# Mutating an antibody Fv against a Fusobacterium MoaD/ThiS family protein

The surface covered by this antibody was a patch of hydrophobic strand residues on a MoaD/ThiS family protein from Fusobacterium, bordered by an acidic loop and the C-terminal tail. All structures and outcomes here came from comparing computed models, and none was measured.

Target: MKINVKYLTKVQKVLGKKKEEFEIEQETDIKSFIENYLLKKHRELKDVFFSNGSYNEEILIFLNDNQETIEGSAKLGEGDNLTFMVAISGG

Starting Fv: VH: QVQLVQSGAEVKKPGASVKVSCKASGYTFTDILINWVRQAPGQGLEWMGWIFPDIELKNYAQKVQGRVTMTADTSTSTAYMDLRSLRSDDTAVYYCARIDFFGDIDGLDVWGQGTTVTVSS VL: DIVMTQTPLSLSVTPGQPASISCKSSQSVGLSSGLNTLYWYLQKPGQPPQLLIYKVSNRFSGVPDRFSGSGSGTDFTLKISRVEAEDVGIYYCMQNRRFTLTFGQGTKVEIK

Numbering is sequential along each chain. Antibody residues are labelled heavy or light, and unlabelled residues belong to the target.

Initially, the heavy chain covered Leu8, Thr9, Phe62 and Met85, while the light chain met Glu57 and Glu58 and surrounded Ile88 in the tail. Each mutant was built on the best design so far.

## Light S33L, R97K and F99W

Light Ser33 grazed Ser51 and Asn52, light Arg97 formed salt bridges with Glu57 and Glu58, and light Phe99 lay against Met85, Ala87 and Ile88. Replacing them with leucine, lysine and tryptophan was flagged for a large predicted affinity loss. No reliable complex emerged, and the blame could not be apportioned.

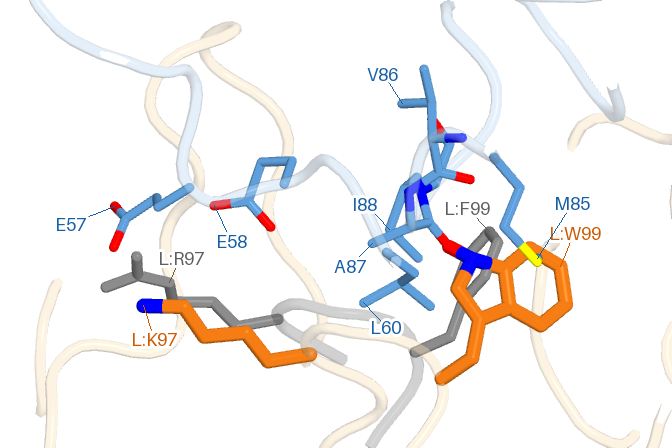
Light F99W and R97K are shown near Glu57, Glu58, Met85 and Ile88, with old side chains gray, new ones orange and target residues blue. These views use one predicted model apiece and draw its polar contacts as dashes; only those that persist from model to model count as bonds in the text.

## Light R98Y

In CDR-L3, light Arg98 hydrogen-bonded to the backbone of Glu57 and Ile59 and rested against Glu58 and Leu60. With tyrosine there, engagement was expected to be severely impaired. The antibody could not be placed confidently, perhaps because a phenol cannot reproduce arginine's spread of hydrogen-bond donors.

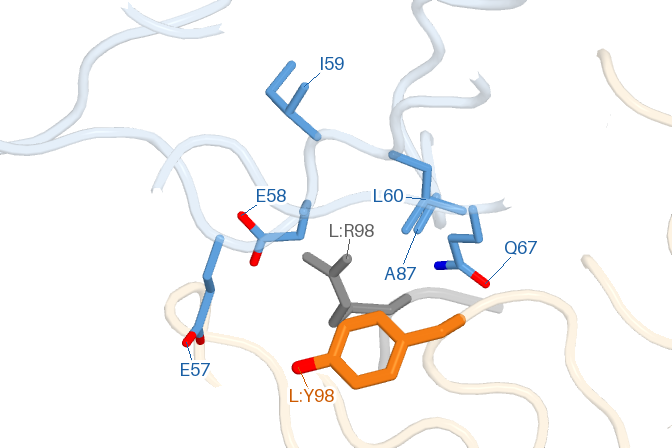
Light R98Y is shown with Glu57, Glu58, Ile59 and Leu60.

## Heavy F102E

Heavy Phe102, in CDR-H3, only brushed Thr9 and Gln12. Carrying glutamate instead, the antibody had a stronger predicted interaction than the starting design, and the mutation was kept. The carboxylate paired with Lys13, although heavy Asp54 lost its salt bridge to Lys18. A charge probably suited this polar edge better than an underused ring.

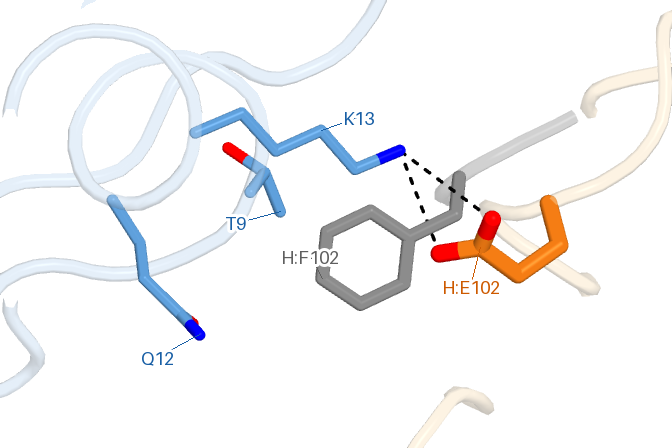
Heavy F102E is shown with Thr9, Gln12 and Lys13.

## Heavy T30E, light T37I and R97T

Heavy Thr30 had no stable contact, light Thr37 touched Ile88, and light Arg97 paired with the acidic loop. The model suggested that glutamate, isoleucine and threonine, respectively, left affinity far lower. There was no dependable pose. Losing the positive charge was a plausible cause, though not isolated here.

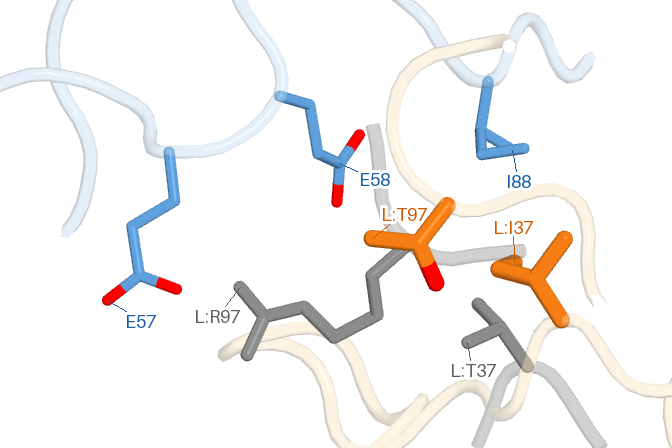
Light T37I and R97T are shown with Glu57, Glu58 and Ile88.

## Heavy E102T, light T37F and R98Y

These mutations replaced heavy Glu102, the partner of Lys13, light Thr37 beside Ile88, and light Arg98 along the acidic loop's backbone. Against the best design so far, they sharply lowered predicted affinity. The binding mode was uncertain, and light R98Y, already damaging alone, may have sufficed to explain the loss.

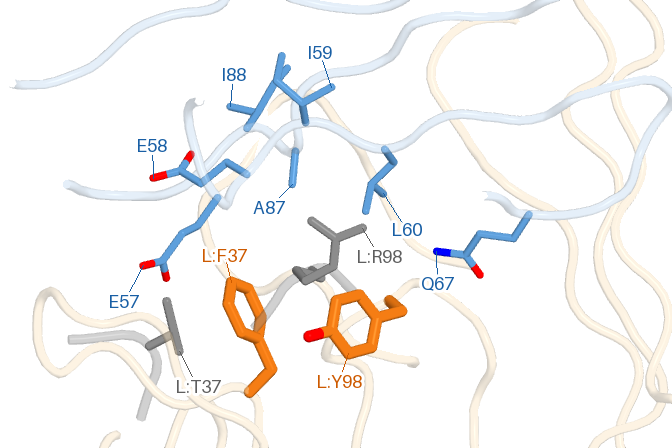
Light R98Y and T37F are shown with Glu57, Ile59, Leu60 and Ile88.

## Heavy L57T, light S33I and L35Y

Heavy Leu57 leaned on Phe62, while light Ser33 and light Leu35 skimmed the tail. Substituting threonine, isoleucine and tyrosine drew a flag for a large computed affinity loss. Heavy Thr57 hydrogen-bonded to Thr83 and light Tyr35 to the Ser89 backbone, while light Ile33 found no steady partner. The antibody shifted, losing light-chain contacts with Ser51, Glu58 and Ile88, for which the new bonds apparently could not compensate.

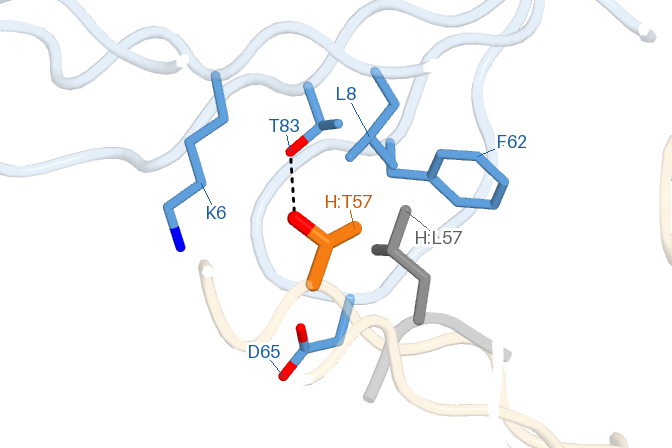
Heavy L57T is shown with Phe62 and Thr83.

## Heavy F52G, light R97K and R98Y

Glycine replaced heavy Phe52, which covered Leu8, while lysine and tyrosine replaced the light-chain arginines at the acidic loop. With all three, engagement was predicted to be greatly impaired. No trustworthy pose remained. Light R98Y was again a suspect, and stripping the ring from Leu8 may have added to the cost.

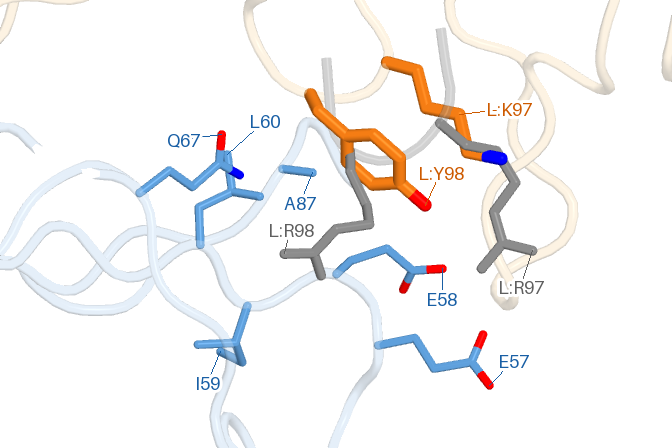
Light R98Y and R97K are shown with Glu57, Glu58 and Ile59.

## Heavy L57N

Heavy Leu57, the CDR-H2 neighbour of Phe62, became asparagine. This mutant's modelled interaction was far weaker than that of the best design so far, and its placement was unreliable. Since asparagine is similar in size but polar, Phe62 probably needed a hydrophobic partner, consistent with the earlier threonine mutant.

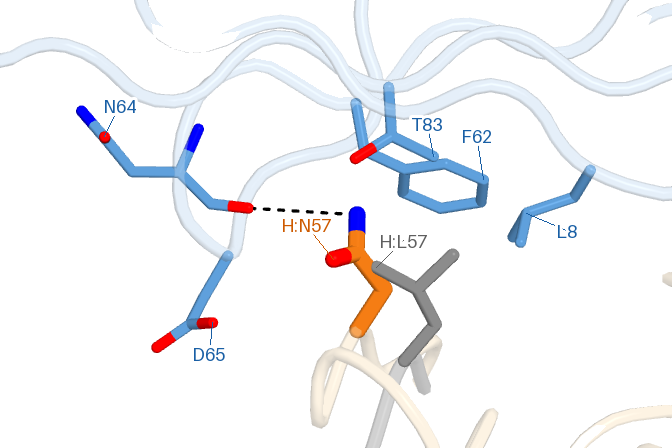
Heavy L57N is shown with Leu8, Phe62 and Thr83.

## Heavy F52K

Lysine replaced the heavy Phe52 ring over Leu8. The model put affinity lower than before. Lysine still touched Leu8, but light-chain bonds to Ser51 and Glu58 disappeared. A flexible, charged side chain presumably seated the antibody less well than a flat ring.

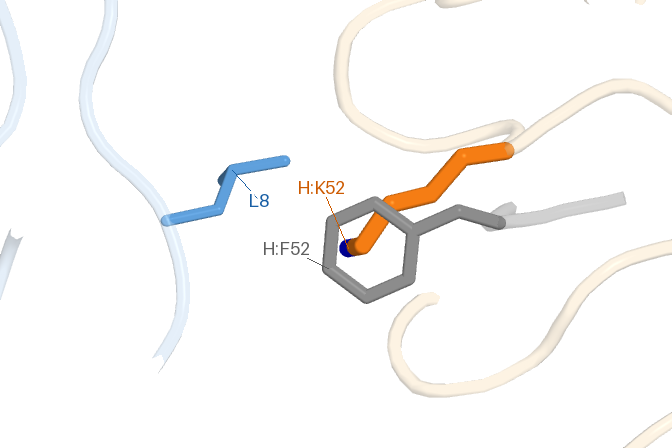
Heavy F52K is shown with Leu8.

## Light F99R

Light Phe99, nestled among Met85, Ala87 and Ile88, became arginine. Relative to the best design so far, this lowered predicted affinity. Arginine reached Leu60 and hydrogen-bonded to the Ala87 backbone, but heavy Asp106 and light Thr37 came away from Ile88. The hydrophobic patch seemed a poor home for a charge.

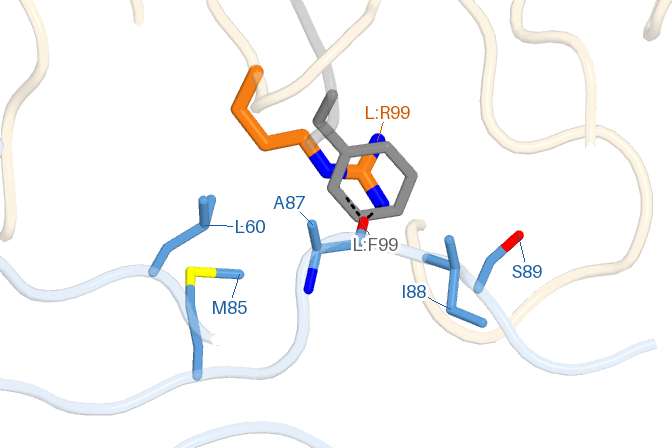
Light F99R is shown with Leu60, Met85, Ala87 and Ile88.

## Heavy F52W, light N96T and R97K

Heavy Phe52 touched Leu8, light Asn96 grazed Ile88, and light Arg97 bridged Glu57 and Glu58. Changing them to tryptophan, threonine and lysine was flagged for a predicted affinity loss. The indole spread across Leu8, Thr9 and Met85, but neither new light residue held a contact, and the Lys13 salt bridge vanished. Lysine's shorter reach may have mattered, though tryptophan could not be judged separately.

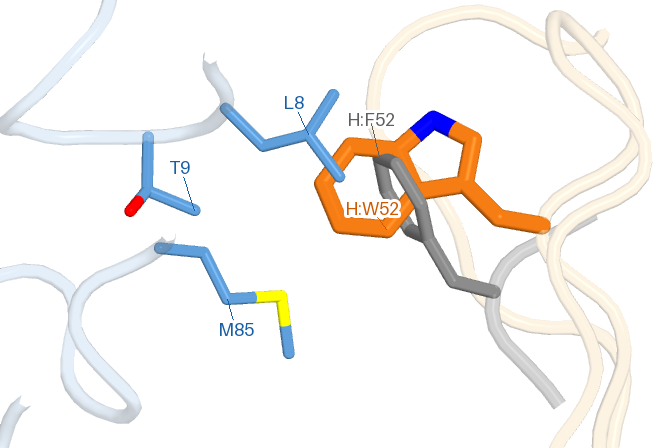
Heavy F52W is shown with Leu8, Thr9 and Met85.

## Light R97S

Here light Arg97, the partner of Glu57 and Glu58, was changed alone. With serine in its place, engagement was expected to suffer badly. No convincing complex formed in the model. Together with the lysine and threonine mutants, this suggested a need for both arginine's charge and its reach.

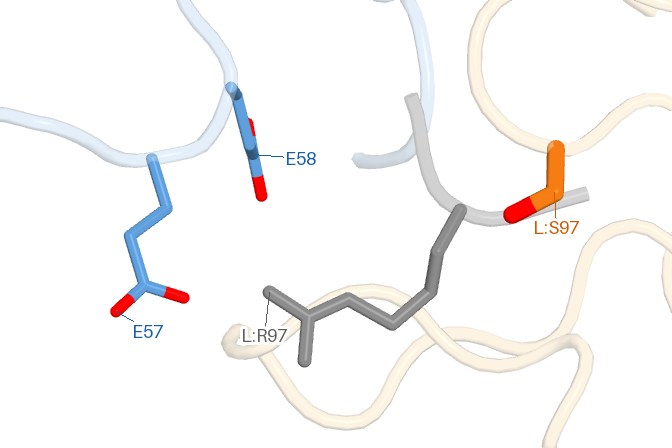
Light R97S is shown with Glu57 and Glu58.

## Light L31S

Light Leu31, in CDR-L1, lay against both Glu58 and Ile88. Carrying serine, the antibody made a weaker predicted interaction than the best design so far. Serine retained only Glu58, and light Phe99 also lost Ile88, although light Leu35 gained it. Leucine's bulk probably helped span the acidic loop and tail.

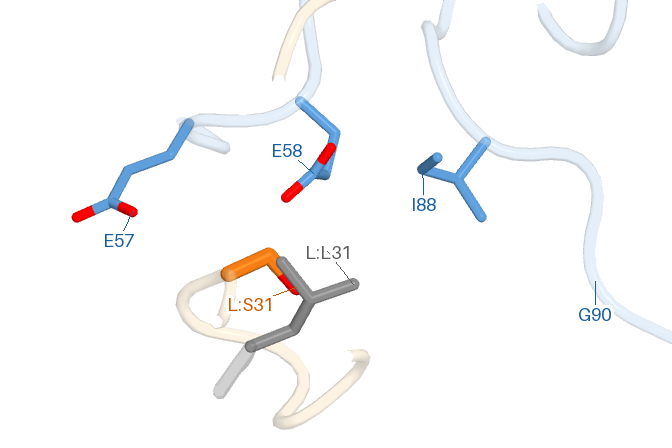
Light L31S is shown with Glu58 and Ile88.

## Heavy E102D

Heavy Glu102, paired with Lys13, was shortened to aspartate. The model left affinity about where it was, so glutamate stayed. The salt bridge survived, suggesting that charge mattered more than length.

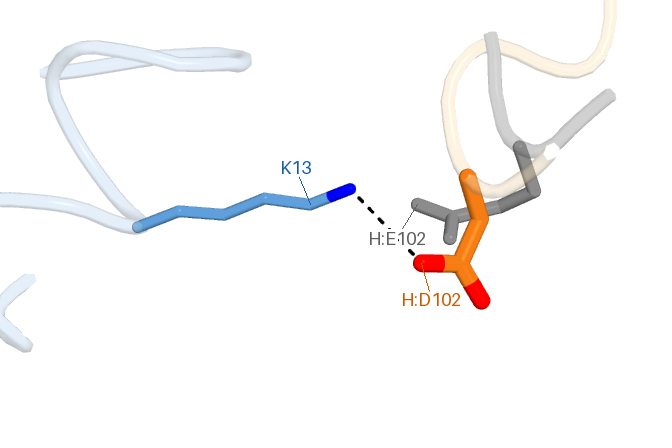
Heavy E102D is shown with Lys13.

## Heavy F101H

Heavy Phe101, in CDR-H3, contacted Thr9 and Met85 before becoming histidine. Compared with the best design so far, this greatly raised predicted affinity and was carried forward. Histidine kept only Thr9, heavy Asp54 regained Lys18, and light Arg97 lost its bridge to Glu58. A smaller, polar ring may have suited Thr9, but the contacts did not explain so large a gain.

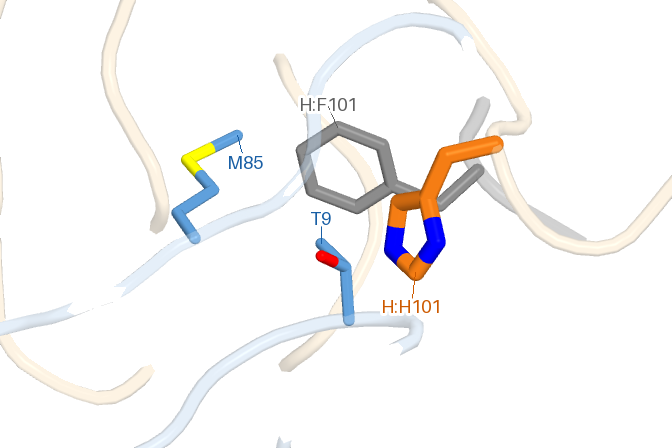
Heavy F101H is shown with Thr9 and Met85.

## Heavy F52Y, light G30L and L35I

Heavy Phe52 covered Leu8, light Gly30 had no stable contact, and light Leu35 brushed Ile88 and Gly90. Tyrosine, leucine and isoleucine in their places were flagged for a predicted affinity gain, and all were kept. Heavy Tyr52 stayed on Leu8, light Leu30 remained unengaged, light Ile35 settled against Ile88 and Gly90, and light Ser32 gained a hydrogen bond to Glu57. A closer fit to the tail may have helped, but no mutation could be credited alone.

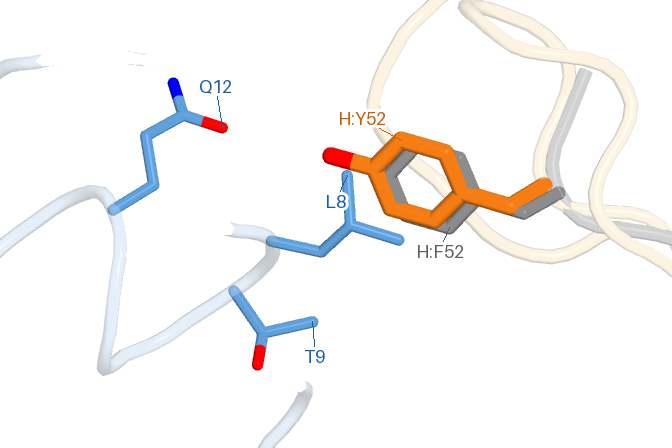
Heavy F52Y is shown with Leu8, Thr9 and Gln12.

## Heavy F52Y, F101H and F102E with light G30L and L35I

This combination was the best overall, with a confidently modelled interface and predicted binding far better than the start's.

Final Fv: VH: QVQLVQSGAEVKKPGASVKVSCKASGYTFTDILINWVRQAPGQGLEWMGWIYPDIELKNYAQKVQGRVTMTADTSTSTAYMDLRSLRSDDTAVYYCARIDHEGDIDGLDVWGQGTTVTVSS VL: DIVMTQTPLSLSVTPGQPASISCKSSQSVLLSSGINTLYWYLQKPGQPPQLLIYKVSNRFSGVPDRFSGSGSGTDFTLKISRVEAEDVGIYYCMQNRRFTLTFGQGTKVEIK

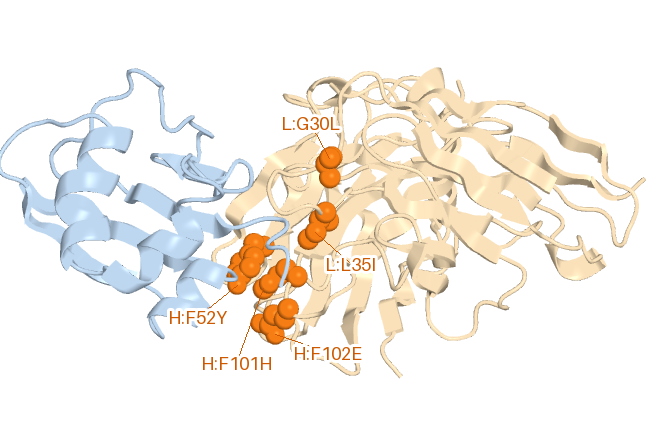
The final complex is shown with the target pale blue, the antibody pale orange and side chains that differ from the start as orange spheres.

## What the target wanted

The predictions favored arginines at light 97 and 98, the first for the acidic loop's carboxylates and the second for its backbone. They favored hydrophobic side chains over the strands and tail: heavy Leu57 on Phe62, light Phe99 on Met85 and Ile88, light Leu31 on Ile88, and phenylalanine or tyrosine at heavy 52 over Leu8. Heavy Trp50 on Phe62 and Met85, and the hydrogen-bonding light Ser32, also lined the interface but were never varied.

In CDR-H3, the models preferred histidine at heavy 101 and an acid at heavy 102, although the Lys13 salt bridge was not among the final contacts. They argued against replacing either arginine or putting polar or charged residues at the hydrophobic positions, even where a new hydrogen bond resulted.